# Tuning a nanobody against an ArsR family regulator

The target is an ArsR family transcriptional regulator from the Terrabacteria group.

Target sequence: MKKDTLSLIFTALADPTRRKILTRLAQSEATVKEVSEPFEISAPAISQHIKVLERAGLVERTSKGQWRTLTIRTEPLNEASAWVEKHRSEWNQRFDTLEEHLNTMTKKEEQ

Starting nanobody, numbered sequentially along the chain: QLQLVESGGGLVQPGGSLRLSCAASGFTSNFVGEAWVRQPHGKGLEYIATINLDSGSTWYSDSVKGRFTISRDNAKNTLYLQMNSLKPEDTAMYYCAKTLFPFIPDFVEPYKGQGTQVTVSS

The predicted pose of the binder on its target:
């Protein structure tokens, strides 16, 4: 089954707790305990948020003697940012292109 | 510790120009982008320009597009904002920030500096 990776990323970012987890991990890698402390919620509750972040590719567990250490992965965030920029540009371009086409059908070559 | 220091603000006449600088120290490579945000007196933060650190892609709010230019010197780890054709409406405290995602303000707030004041007197 193909998953829409972009949907996973935006779903993960929609939750304020997950955004705060990512913000903490941007400073440095952290254990689940360290990530949990600011939220005053249980480690199992945080663990569920971490699973969503891992599925989206935004968080990775360390496998070398610190298997419970979490590291942020920013590559999916770069891809999501590019997608937002592209679609904002395409929306603006579609309006401008249609108007320009209607108004300037024979004058493009003069540029 | 993560520190951002803005400089280059001041008093300028309408139509004038300023160049803001942002020096970063204690930073890691875990951020997607950098941003300039501003806060007019008594108002909330306005997200005015961003740059993606990987691709170099930029975004500008409609209020500054065409007048302001964000840029970065990677060797000096310094972010810039060139502000041209300044208007009284541009009067604000200006902050640079690191961000994980430039289109969500939550990722900007904890990583902004102390700010530099820009005043455009009519």
């Amino acid at each position: 089954m193909k998953k829409d990776t972009l949907s996973l990323i935006f779903t993960a970012l929609a939750d304020p707790t997950r955004r705060k987890i990512l913000t903490r991990l941007a400073q440095s890698e952290a254990t689940v305990k360290e990530v949990s402390e600011p939220f005053e919620i249980s480690a199992p509750a945080i663990s569920q948020h971490i699973k969503v972040l891992e599925r989206a590719g935004l968080v990775e567990r360390t496998s070398k003697g610190q298997w419970r250490t979490l590291t942020i992965r920013t590559e999916p965030l770069n891809e999501a940012s590019a997608w937002v920029e592209k679609h904002r540009s395409e929306w603006n371009q579609r309006f401008d292109t249609l108007e320009e086409h209607l108004n300037t059908m024979t004058k493009k070559e003069e540029q | 510790q993560l520190q951002l220091v803005e400089s280059g603000g001041g008093l300028v006449q309408p139509g004038g120009s300023l160049r803001l600088s942002c020096a970063a120290s204690g930073f890691t490579s875990n951020f997607v982008g950098e941003a300039w945000v501003r806060q007019p007196h008594g108002k909330g933060l306005e997200y005015i320009a961003t740059i993606n650190l990987d691709s170099g892609s930029t975004w500008y709010s409609d209020s500054v597009k065409g007048r302001f230019t964000i840029s970065r010197d990677n060797a000096k780890n310094t972010l810039y904002l060139q502000m041209n054709s300044l208007k009284p409406e541009d009067t604000a405290m200006y902050y640079c920030a690191k961000t994980l995602f430039p289109f969500i303000p939550d990722f900007v707030e904890p990583y902004k500096g102390q700010g530099t004041q820009v005043t455009v007197s009519s």

All structures and binding effects described here are computed rather than measured.

## 1. L100W

L100W is predicted to be strongly affinity-reducing. The binder's L100 nestles among target residues L22, A26, I72 and L77, and with tryptophan there, no reliable pose emerges. The double ring is probably too large for this hydrophobic pocket. The starting design remains the running best.

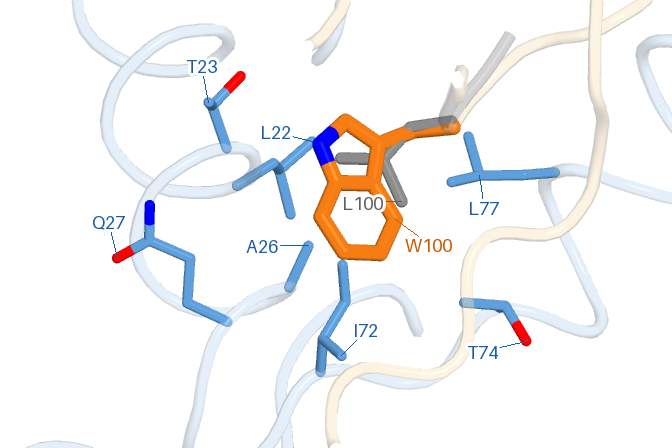
L100W overlaid on the earlier pose near L22, A26, I72 and L77, with the old side chain gray, the new one orange and target residues blue. The close-ups each come from a single predicted structure, whose polar contacts are dashed; the description keeps to bonds found in a majority of the models.

## 2. N30W

The computed binding call for N30W is a loss. Asparagine hydrogen-bonds to the backbone of the target's A26 and rests against A26 and I72. Tryptophan keeps only the I72 contact, which suggests that its bulk cannot replace the hold on A26. N30 stays.

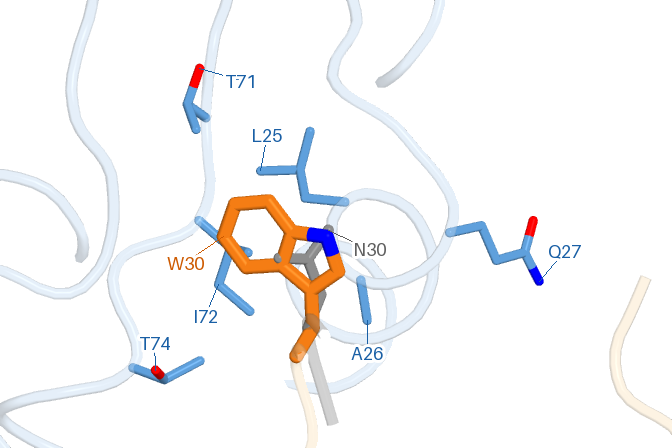
N30W beside target residues A26, I72 and T74.

## 3. F31E

With F31E, the binder is expected to bind much less tightly. F31 lies against the target's A26, while the glutamate candidate has no dependable pose and is dropped. Placing a charge against a nonpolar surface may be the cost.

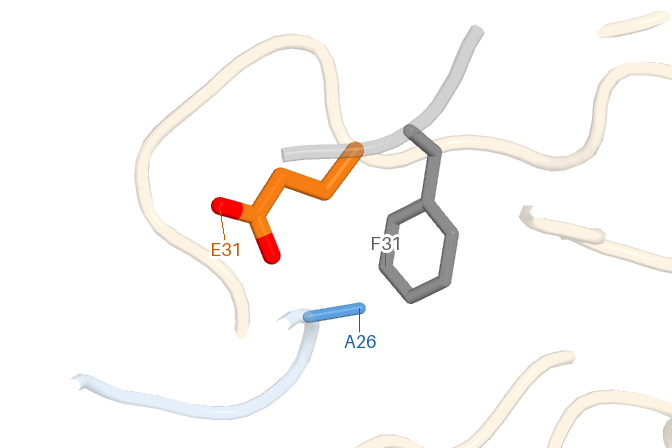
F31E overlaid on the earlier pose beside the target's A26.

## 4. F103I

With F103I, the binder's modelled hold loosens. Isoleucine keeps phenylalanine's contacts with the target's S81 and V84 and adds E85 and R88, but the pose shifts. Despite further new contacts, the binder loses N30's hydrogen bond, F101's contact with target L13 and I104's with target R19. Those losses may outweigh the gains, and F103 stays.

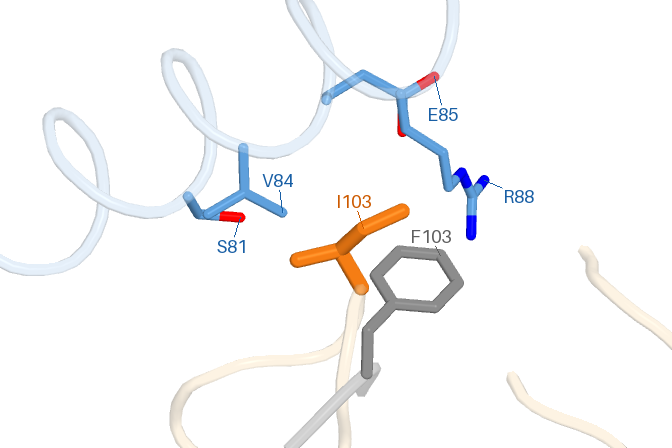
F103I near target residues S81, V84, E85 and R88, with the old binder overlaid on the new pose.

## 5. I104W/D106N

The prediction classes I104W/D106N as affinity-reducing. Binder position 104 trades the target's L13 and R19 for F10, and neutral N106 gives up the salt bridge to R19. The pose also shifts. Either the added bulk or the missing charge could be responsible, and neither mutation is kept.

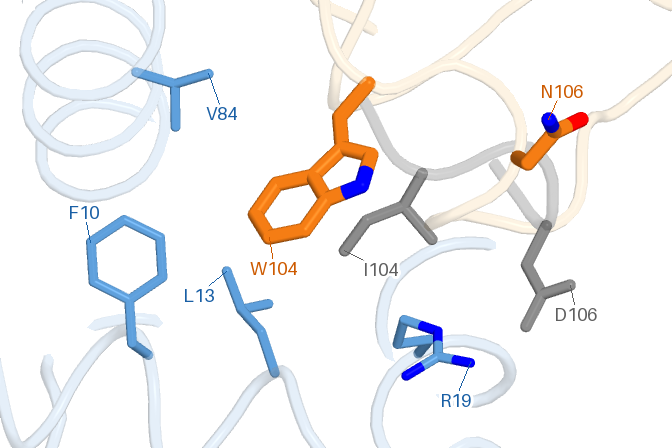
I104W/D106N with target residues F10, L13 and R19.

## 6. N30L/V32H

For N30L/V32H, the predicted call is a large loss. Leucine cannot make N30's side-chain hydrogen bond to the target's A26, and histidine puts a larger, polar ring where V32 meets target L77 and N78. No convincing pose forms, so the blame cannot be divided. The running best stands.

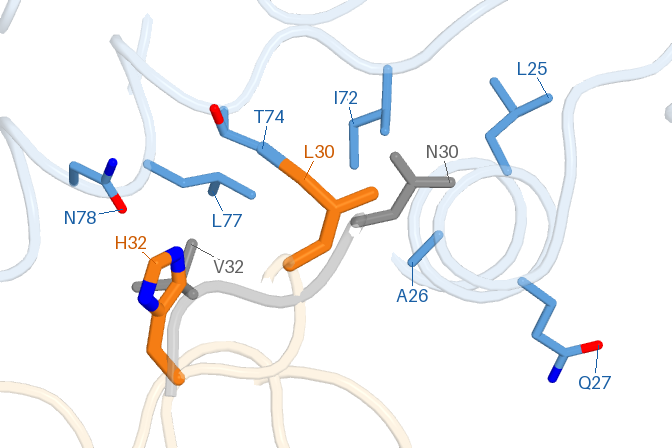
N30L/V32H near target residues A26, I72, L77 and N78.

## 7. D106L

With D106L, binding is expected to be far weaker. Aspartate pairs with the target's positively charged R19, whereas the leucine candidate finds no trustworthy pose. This single mutation suggests that the salt bridge is an important anchor, and D106 stays.

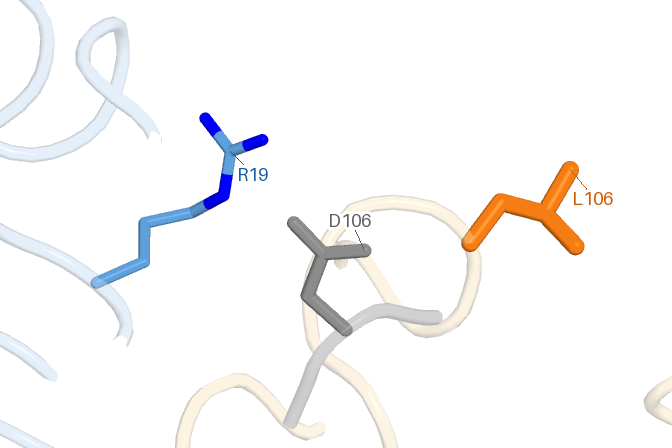
D106L overlaid on the earlier pose beside the target's R19.

## 8. F101T

F101T loosens the binder's predicted grip. Phenylalanine spans the target's F10, L13, A80 and S81, while threonine only grazes S81. New contacts from the binder's D54 and F103 apparently cannot make up for the ring's hydrophobic coverage, and the candidate is set aside.

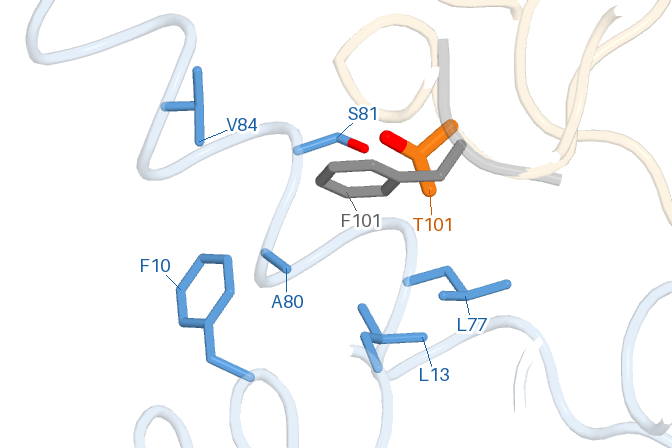
F101T among target residues F10, L13, A80 and S81.

## 9. L100F

L100F is computed to be strongly affinity-reducing. Leucine's fit against the target's L22, A26, I72 and L77 gives way to an uncertain pose. As with tryptophan, the pocket seems unable to accommodate an aromatic ring. L100 is retained.

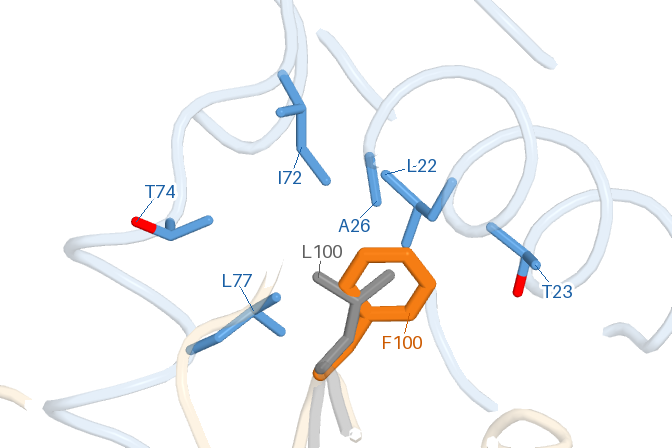
L100F overlaid on the earlier pose among target residues L22, A26, I72 and L77.

## 10. N52Y/D54N

The computed call for N52Y/D54N is a gain. The binder's N52 only brushes target N78 and S81, but tyrosine reaches far enough to lie against S81 and E85. Position 54 skims target N78 before and after, so tyrosine is the likelier contributor, though it is not tested alone. Although binder F103 loses its contact with target V84, and I104 with target R19, this becomes the running best.

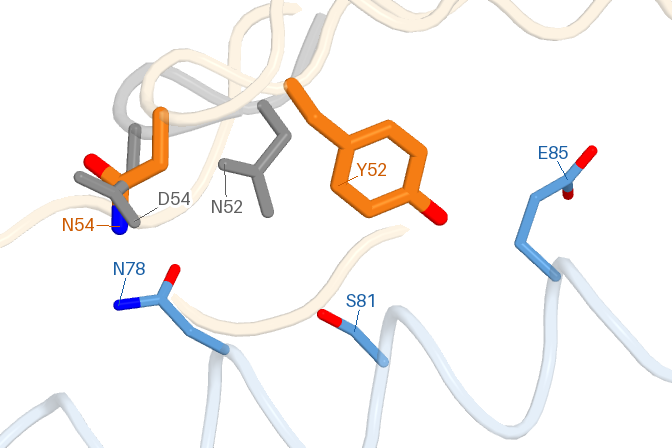
N52Y/D54N beside target residues N78, S81 and E85.

## 11. V32H/D106L

With V32H/D106L, the binder is expected to bind much less tightly. The pair replaces the valine against target L77 and N78 and removes the charge facing target R19, leaving no credible pose. Given candidate 7, D106L alone might explain this. Neither mutation carries forward.

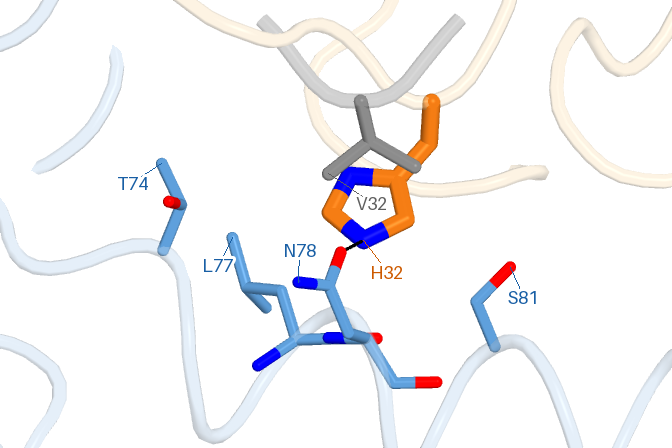
V32H near target residues L77 and N78.

## 12. P110A

With P110A, the modelled hold tightens. Proline sits against the target's T23 and alanine hardly reaches it, so the contacts do not explain the gain. Releasing proline's backbone constraint may help the loop settle. This is the new running best.

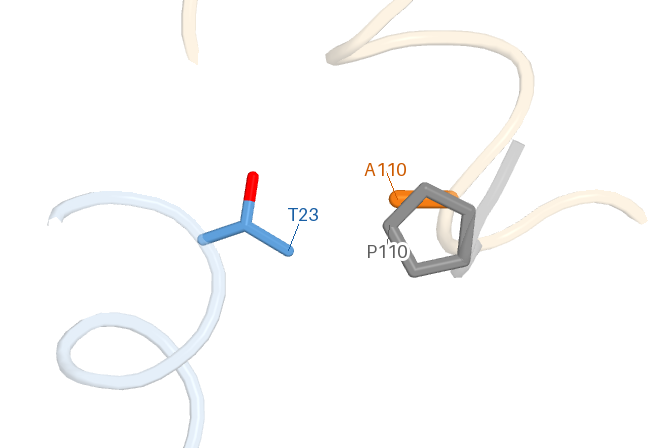
P110A beside the target's T23.

## 13. F103M/Y111F

F103M/Y111F is predicted to be affinity-enhancing. In the running best, F103 only grazes the target's E85 and R88, whereas flexible methionine settles on V84. F111 gives up tyrosine's hydrogen bond to the target's T23 backbone but extends its packing from T23 to A26 and Q27. Better nonpolar fit at either site could account for the gain, and both mutations join the running best.

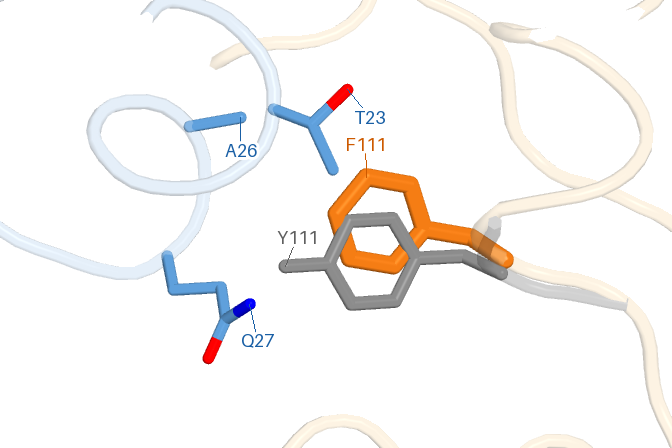
Y111F with target residues T23, A26 and Q27.

## 14. F27K

The predicted call for F27K is essentially no change. Lysine keeps phenylalanine's contact with the target's Q27 but loses A26. The binder's F31 picks up A26, perhaps compensating. The running best keeps F27.

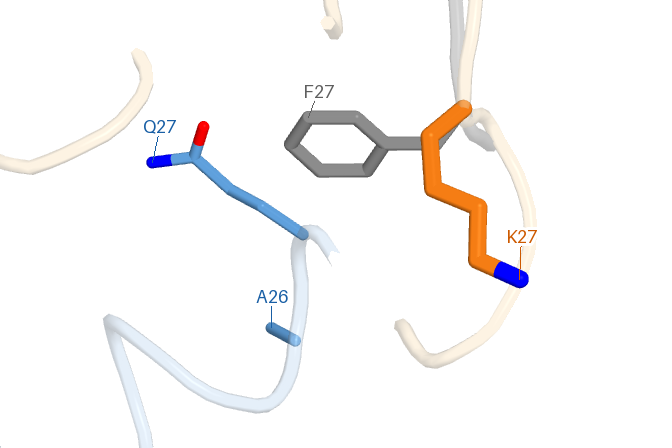
F27K beside target residues A26 and Q27.

## 15. L100N/D106Y

With L100N/D106Y, far weaker binding is expected. A polar amide replaces leucine at the target's hydrophobic pocket, and tyrosine cannot form the salt bridge to target R19. Both changes plausibly hurt. The candidate has no reliable pose and is discarded.

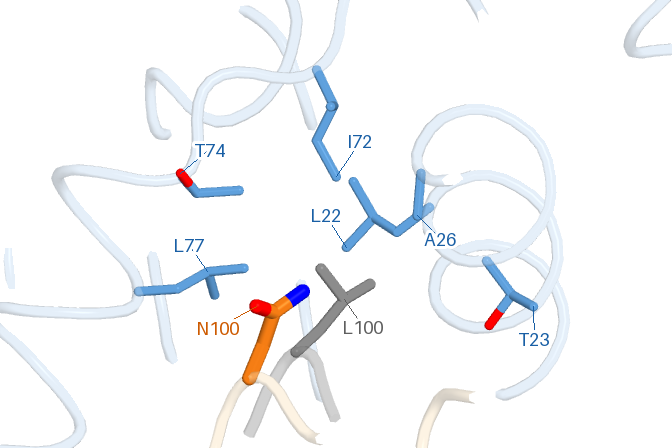
L100N overlaid on the earlier pose among target residues L22, A26, I72 and L77.

## 16. N30M/F111G

With N30M/F111G, the computed hold loosens sharply. M30 touches the target's I72 and T74 but loses the hydrogen bond to A26, while glycine forfeits F111's packing against target T23, A26 and Q27. Stripping both contacts from A26 may undermine this edge of the interface. The running best is unchanged.

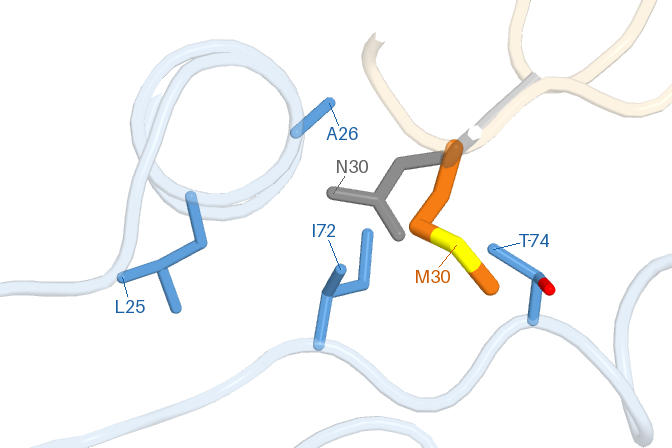
N30M near target residues A26, I72 and T74.

## 17. F27M

The prediction classes F27M as roughly affinity-neutral. Like lysine, methionine keeps the target's Q27 and leaves A26 to the binder's F31. Binder position 27 appears tolerant, but the mutation is not adopted.

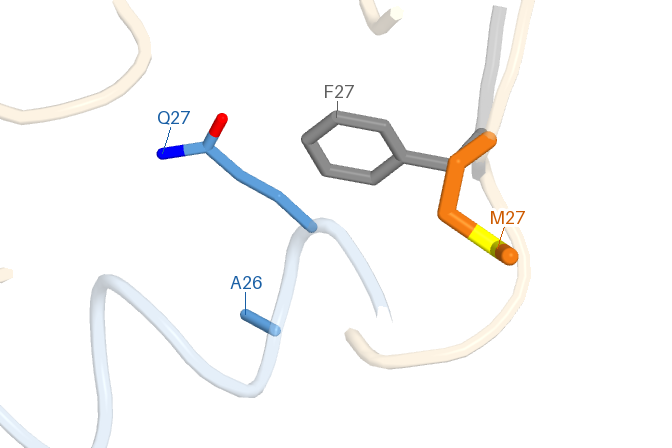
F27M beside target residues A26 and Q27.

## 18. N30P/A110K

For N30P/A110K, the computed call is a large loss. Proline abandons the target's A26 and I72 for a glancing touch on T74, and it may distort the loop. K110 makes fuller contact with target T23 than alanine does, but the binder's M103 loses target V84. Neither mutation is kept.

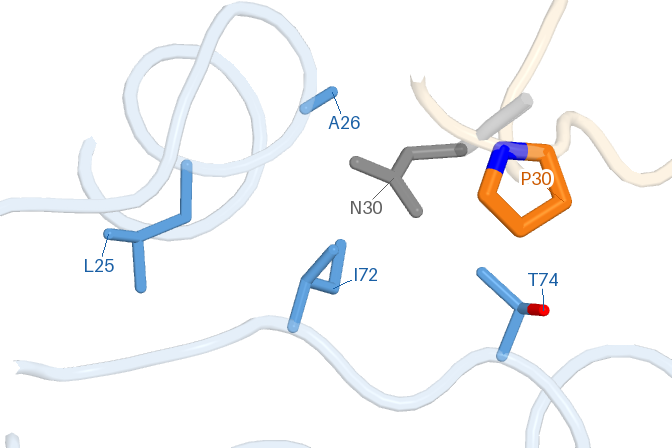
N30P near target residues A26, I72 and T74.

## 19. N30M/N54R

With N30M/N54R, the binder is expected to bind about as tightly. Position 30 trades the target's A26 and I72 for a backbone hydrogen bond to T74, while the binder's S29 takes over bonding to the A26 backbone. Position 54 goes from skimming target N78 to resting on it and forming a salt bridge with E75. These gains may offset the losses, which include binder Y52's contact with target S81. The running best stands.

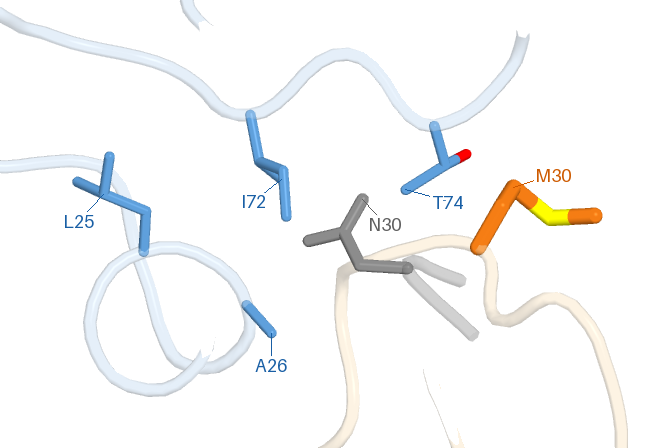
N30M with target residues L25, A26, I72 and T74.

## What this target wants from a binder

The best design overall is candidate 13, which carries N52Y/D54N/F103M/P110A/Y111F. It has a confidently modelled interface and is predicted to bind far better than the start.

Final sequence: QLQLVESGGGLVQPGGSLRLSCAASGFTSNFVGEAWVRQPHGKGLEYIATIYLNSGSTWYSDSVKGRFTISRDNAKNTLYLQMNSLKPEDTAMYYCAKTLFPMIPDFVEAFKGQGTQVTVSS

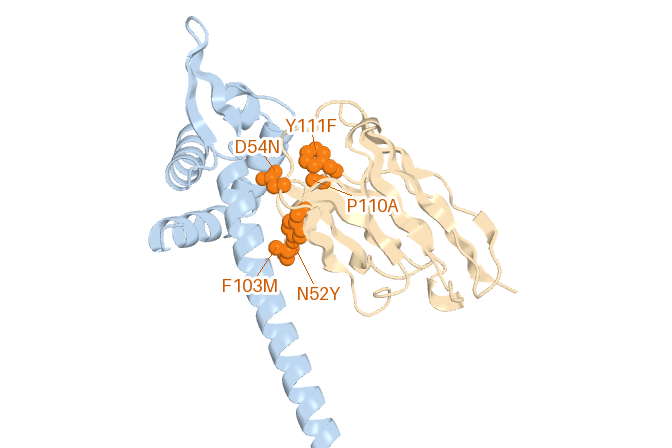
The final complex, with the target pale blue, the binder pale orange and side chains that differ from the start as orange spheres.

The predictions favor a hydrophobic core of well-sized side chains. The binder's L100 fills the pocket formed by target L22, A26, I72 and L77, and its aromatic F101 covers target F10, L13, A80 and S81. Binder residues I104 and F107 add packing around target L13, while a negative charge at 106 pairs with target R19.

Around that core, the favored binder has nonpolar M103 on target V84, F111 across target T23, A26 and Q27, and a small alanine at 110. Its Y52 lies along the target helix and hydrogen-bonds to E85, with V32 against target L77 and N78 and W59 against target R88. A hydrogen bond to the target's A26 backbone also seems useful, normally supplied by N30. Binder position 27 has more latitude.

The predictions argue against aromatic rings at binder position 100, a small polar residue at 101, glutamate at 31 and losing the charge at 106. Isoleucine at 103 and tryptophan at 30 also fare worse, so hydrophobicity appears to help only where the shape fits.